# Side-chain swaps in a minibinder against a SpoU-type methyltransferase

The target is a tRNA/rRNA methyltransferase SpoU type domain-containing protein from Candidatus Moranbacteria.

Target sequence: MGSKRSVVLVAHDIRSAHNVGAFFRTANGAGVEKIYLSGYTPTPSAKKHFLSPAEKALRKTALGAEESVPWEKHEAVLPLLAELKARGYMLVALEQSEGSVDYRTALPAEKIALLVGNEVEGVPQEALRTCDMILEIPMRGNKNSLNVSVAAGIALYQITGTIGDDENKHEK

Starting minibinder: SFRERKAAIQSQINQLADFAQREAGKRGSNREAVLKAYAEIWPLELKLRRVFREERAWRAAGGHHDQ

Co-folded model of the target and the binder:
Amino acid sequence: MGSKRSVVLVAHDIRSAHNVGAFFRTANGAGVEKIYLSGYTPTPSAKKHFLSPAEKALRKTALGAEESVPWEKHEAVLPLLAELKARGYMLVALEQSEGSVDYRTALPAEKIALLVGNEVEGVPQEALRTCDMILEIPMRGNKNSLNVSVAAGIALYQITGTIGDDENKHEK
Amino acid sequence: SFRERKAAIQSQINQLADFAQREAGKRGSNREAVLKAYAEIWPLELKLRRVFREERAWRAAGGHHDQ
Repeated sequence: MGSKRSVVLVAHDIRSAHNVGAFFRTANGAGVEKIYLSGYTPTPSAKKHFLSPAEKALRKTALGAEESVPWEKHEAVLPLLAELKARGYMLVALEQSEGSVDYRTALPAEKIALLVGNEVEGVPQEALRTCDMILEIPMRGNKNSLNVSVAAGIALYQITGTIGDDENKHEK
Repeated sequence: SFRERKAAIQSQINQLADFAQREAGKRGSNREAVLKAYAEIWPLELKLRRVFREERAWRAAGGHHDQ
């Protein structure tokens, strides 16, 4: 049996359009149901011509995935997180923070909203406090951060993986 | 140097991550290929953590100005 988990990605204040394009590619491959782009995060454009540098970068890196994966723009992250929680999503932040646990820790929920934040500042403290759990990828170095799009990919593929009914020895 | 060792390992990690993200973006992407690429990052991340630990130990023993 492999009940598929419902997973959405919340990308808050992502500065790099390149990273957003990568989020779309990753979401496509992992089966993420929707991306929420909040704050200053660049968004896809439907225009065929006269794209801004950010719009060009996003389109170049998303490689069409932005047409496959539903997405929404939100001005503020806290109202968005409150709405997702009200809709039954377990709020999970991906951040190297006090109280974080290994990203492979089992998540006891069918609906997960994974929150990633700014490339430099990370996830705002107020948003972290609203989350039910904080996951970290333990392979981050002391002062060297894994790129947020790579970290999101690792976490999303873990979270969307088969839950508990497979004997594969891939966790070592 | 520690800097060079860390950079080489990071480059290998970046190559695997780039492959995984490109594969994930394909129509009908191969999930197993993506998972395999991320799994290959594991040993490299462990190696990188070991280099960081060695560097901290070296600095605690009085190492300075090492580049």

All structures and binding effects described here are predicted by computation, and none has been measured.

## The second binder helix around target Y157

The starting design is the initial reference, and the first variant carries R31T. Binder R31 lies against target Y157 and hydrogen-bonds to T160 and to the backbone of both residues. The variant is a poorer predicted binder. Its placement on the target is uncertain, but threonine is probably too short to span the same gap.

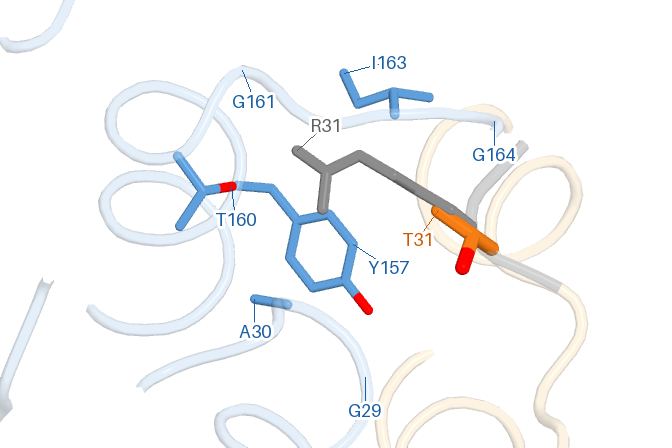
R31T near target Y157 and T160, with the old side chain gray, the new one orange and target residues blue. These views use one predicted model apiece and draw its polar contacts as dashes; only those that persist from model to model count as bonds in the text.

R31N puts an amide in place of the same arginine. The predicted effect is negative, again without a reliable bound model. Both replacements can form hydrogen bonds, so arginine's reach, or perhaps its charge, seems to matter. R31 stays.

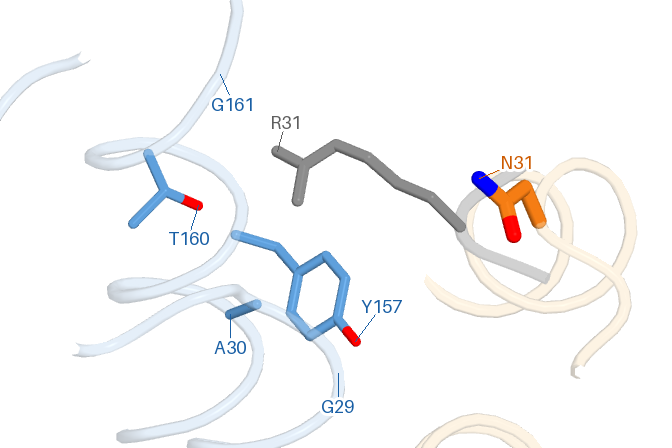
R31N overlaid on the reference pose, beside target Y157 and T160.

Two turns along the helix, Y38Q replaces a ring that rests on target G153, I154 and Y157. This is predicted to weaken binding, and no dependable pose emerges. Glycine has no side chain, so G153 likely leaves a hollow that a broad aromatic ring covers better than glutamine does.

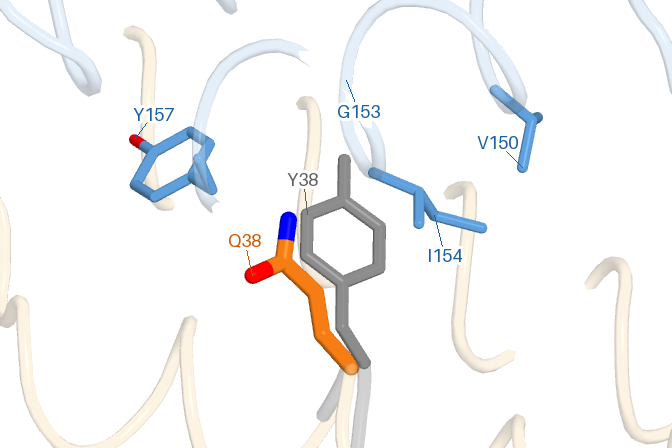
Y38Q overlaid on the reference pose, with target G153, I154 and Y157.

## The first binder helix at target S149

Q21R alters a glutamine that hydrogen-bonds to the side chain and backbone of target S149, while its own backbone bonds to target R25. The result is a poorer predicted binder whose contacts cannot be assigned with confidence. Arginine may be too long here, and it brings positive charge near target R25.

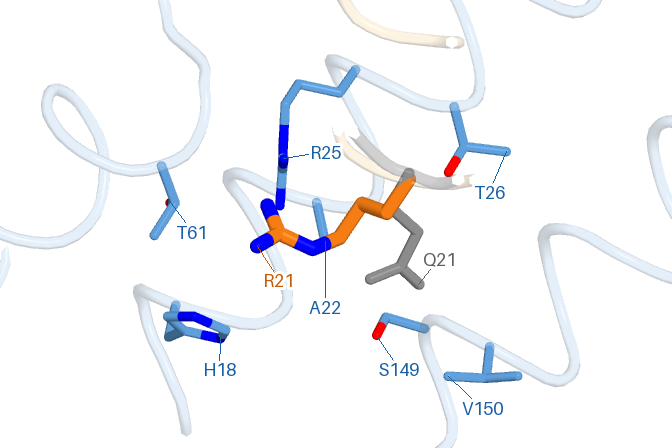
Q21R overlaid on the reference pose, near target R25, T26 and S149.

## The target loop around P138 and M139

E45N shortens and neutralizes a second-helix side chain that leans on target M139. The swap is predicted to strengthen binding, and this variant becomes the reference. N45 now sits against target L146. Binder I41 gains contact with target I154 and binder R49 with target P138, although Q21 loses its bond to the S149 backbone. The smaller, uncharged residue may let the helix settle more comfortably against the loop.

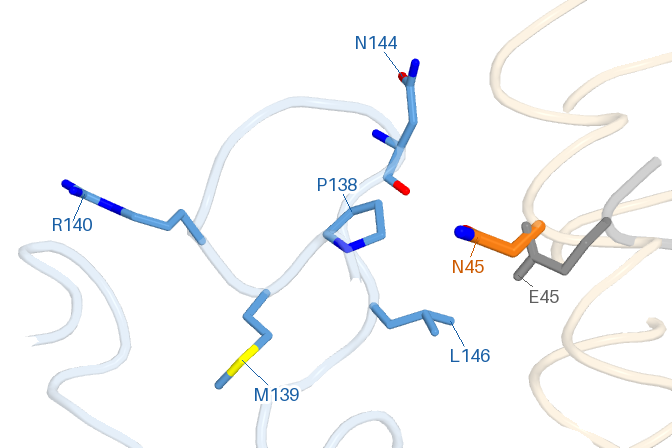
E45N beside target P138, M139 and L146.

One turn further on, R49S trades the arginine now touching target P138 for a small hydroxyl side chain. The predicted effect is positive, so S49 joins N45 in the reference. The serine hydrogen-bonds to the backbone of target M139 and contacts R140, while binder R31 and I41 lose their packing against T160 and I154, respectively. Removing bulk and positive charge beside target R140 plausibly outweighs those losses.

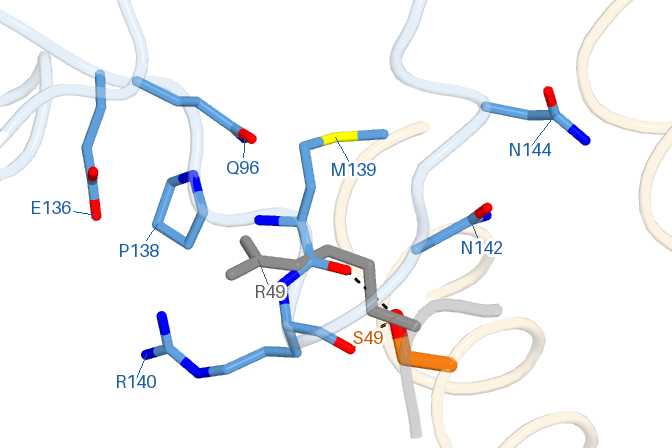
R49S beside target P138, M139 and R140.

## The first binder helix between target S149 and R25

In this reference, binder Q21 still hydrogen-bonds to target S149. Q21M substitutes a nonpolar side chain of similar length. The variant is a far poorer predicted binder, with no trustworthy placement. Filling the space is apparently insufficient without the amide's hydrogen bonding.

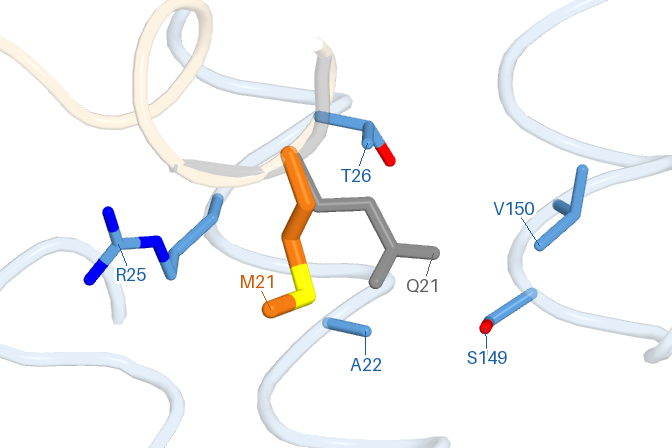
Q21M among target A22, T26, S149 and V150.

Q21A cuts the same partner of S149 down to a methyl group. The predicted effect is strongly negative, and the bound arrangement is again unresolved. Alanine should fit easily, which suggests that the loss comes from removing glutamine's interactions rather than from crowding.

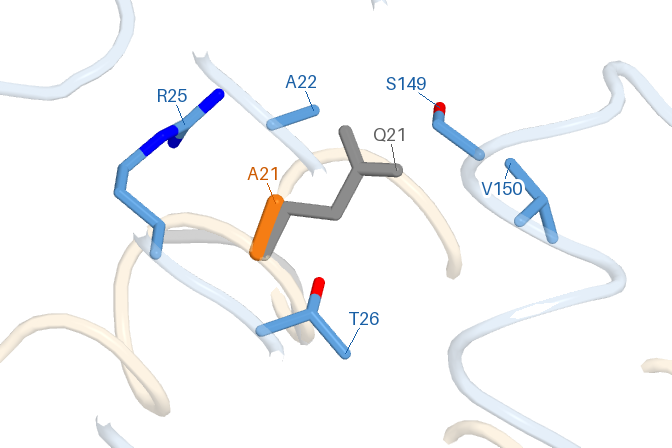
Q21A overlaid on the reference pose, near target T26 and S149.

G25A adds a methyl group where the end of the first helix only grazes target R25 and N28. It is predicted to weaken binding. A25 contacts target R25 and bonds to N28 through its backbone, but neighboring binder K26 loses its own backbone bond to N28. Glycine can adopt backbone angles that other residues resist, and it may be needed to shape the turn out of this helix.

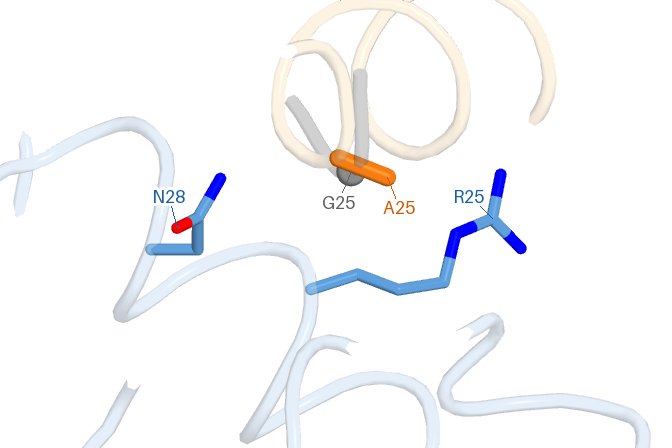
G25A next to target R25 and N28.

## The second binder helix at target Y103

W42V exchanges a large ring system, lying on target Y103, R104 and P138, for a compact branched side chain. The variant is a far better predicted binder and takes over as the reference. V42 keeps the contacts with Y103 and P138, gives up R104 and reaches I154. Around it, binder I41 regains target I154, L46 meets P138, and N45 hydrogen-bonds to the P138 backbone. Tryptophan probably props the helix away from the surface, whereas valine lets its neighbors engage.

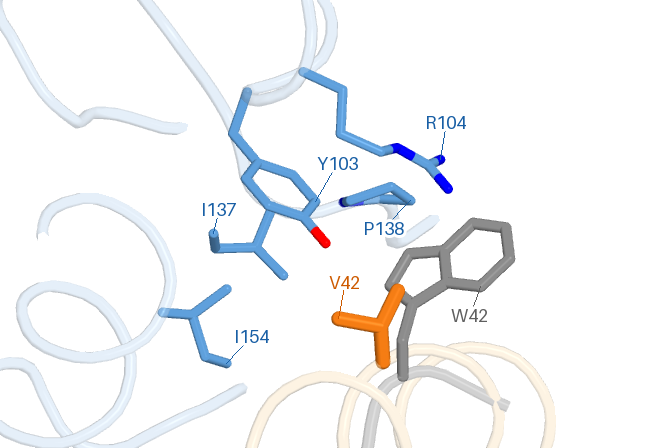
W42V among target Y103, R104, P138 and I154.

## Polar positions on both binder helices

Q21R is now applied to the reference carrying V42, N45 and S49, where the glutamine still bonds to target S149. It is predicted to weaken binding greatly and yields no credible pose. A better fit along the second helix does not seem to relieve the need for glutamine on the first.

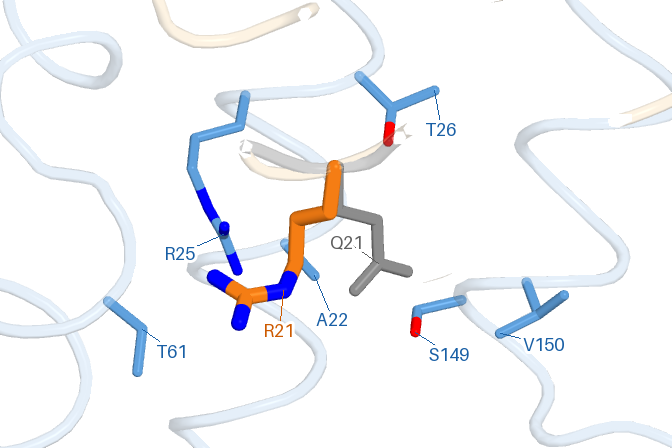
Q21R overlaid on the reference pose, with target R25, T26 and S149.

R56E reverses a charge far along the second helix, where arginine just brushes target G141 and N142. Predicted binding is essentially unchanged, and the reference keeps R56. E56 makes only a glancing contact with target K143, so this position is probably too peripheral for its charge to count.

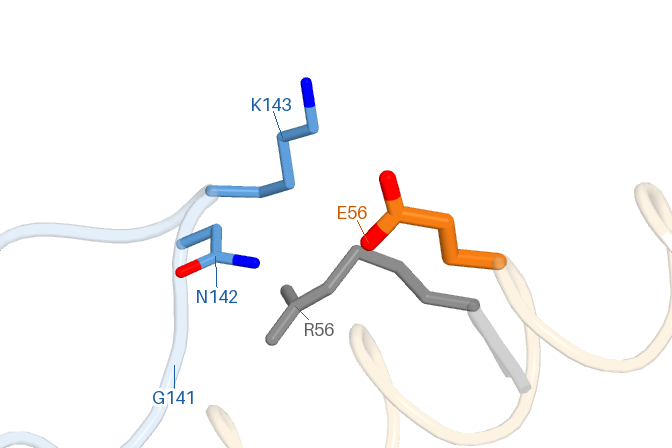
R56E near target G141, N142 and K143.

## Packing against target I154 and Y157

I41L moves the branch point of a binder side chain that nestles against target I154. The predicted effect is negative. L41 only skims target V150 and I154, and hydrogen bonds disappear between binder K26 and target N28 and between binder R31 and the Y157 backbone. As the two residues are isomers, shape is the likely cause, with a local misfit perhaps shifting the whole binder.

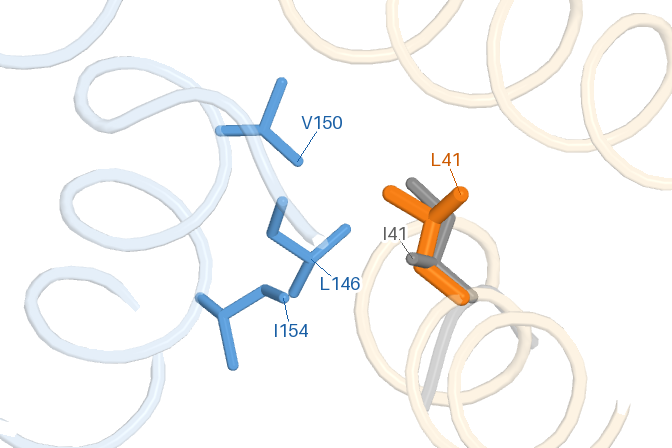
I41L facing target L146, V150 and I154.

A24I enlarges a first-helix residue whose backbone hydrogen-bonds to target N28 and to the backbone of G29. This gives a poorer predicted binder. I24 presses on target R25 and Y157, but those backbone bonds vanish, as does the one from K26 to N28. Binder Q21 switches from target S149 to T26, and V42 leaves I154. The added bulk seems to prevent the close approach that backbone bonding requires.

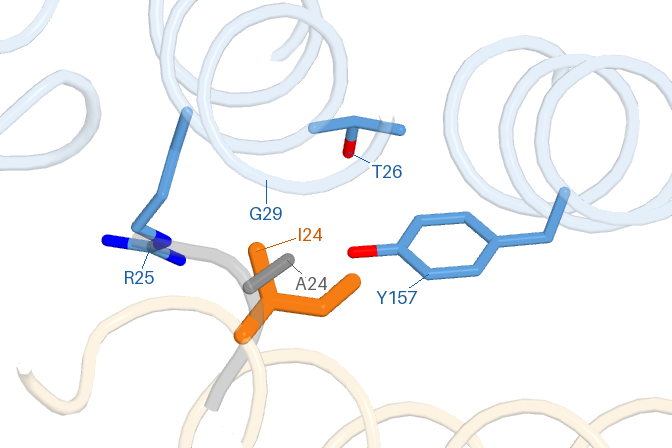
A24I among target R25, T26, G29 and Y157.

## Contacts near target R25 and L146

R22M removes a charge from the first binder helix, at a position in marginal contact with target R25. The predicted effect is neutral, so R22 stays. M22 does reach target L63, but the contacts do not explain why this brings no benefit.

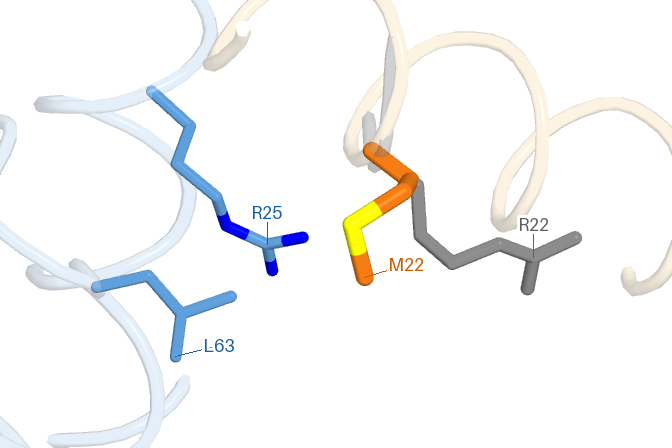
R22M near target R25 and L63.

N45E restores the starting glutamate where asparagine bonds to the backbone of target P138 and touches L146. The swap is predicted to weaken binding. E45 contacts M139 and L146 without the bond to P138, while the backbone of binder Q21 regains its bond to target R25. Asparagine can donate a hydrogen bond to a backbone carbonyl and charged glutamate cannot. That may add to an advantage in size or charge, since E45N is favored even before this bond appears.

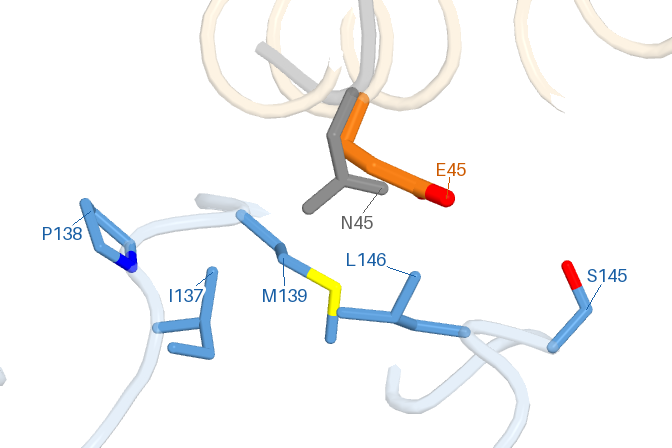
N45E beside target P138, M139 and L146.

## The whole interface

The top-ranked variant combines W42V, E45N and R49S. It is a far better predicted binder than the starting design, and its interface is modelled with confidence.

Final sequence: SFRERKAAIQSQINQLADFAQREAGKRGSNREAVLKAYAEIVPLNLKLSRVFREERAWRAAGGHHDQ

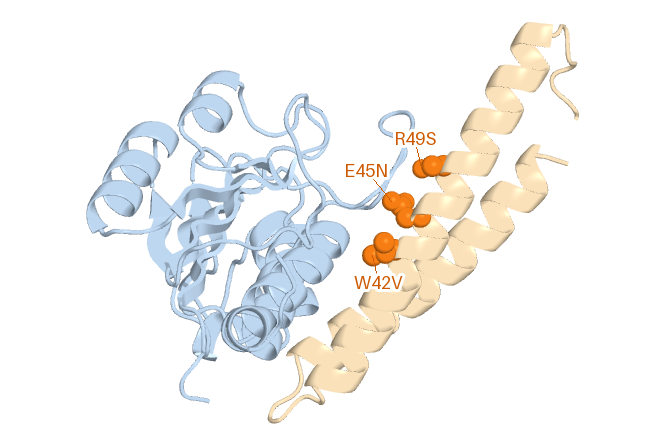
The final complex, with the target pale blue, the binder pale orange and the side chains changed by W42V, E45N and R49S as orange spheres.

On the first binder helix, the predictions favor glutamine at 21 for hydrogen bonding to target S149, over arginine, methionine or alanine. They also favor keeping A24 and G25 small, where the binder backbone approaches target N28 and G29.

Along the second helix, they favor a long arginine at 31, an aromatic ring at 38 and isoleucine rather than leucine at 41. Together with V34 and L35, these cover the target helix from G153 to T160. Toward the target loop from P138 to L146, compact side chains are preferred: hydrophobic valine at 42, and neutral, polar asparagine and serine at 45 and 49. Binder positions 22 and 56 tolerate the swaps tried.

The changes to avoid, by these predictions, are shortening R31 or Y38, replacing Q21, crowding the end of the first helix, and placing bulky or charged side chains at 42, 45 and 49.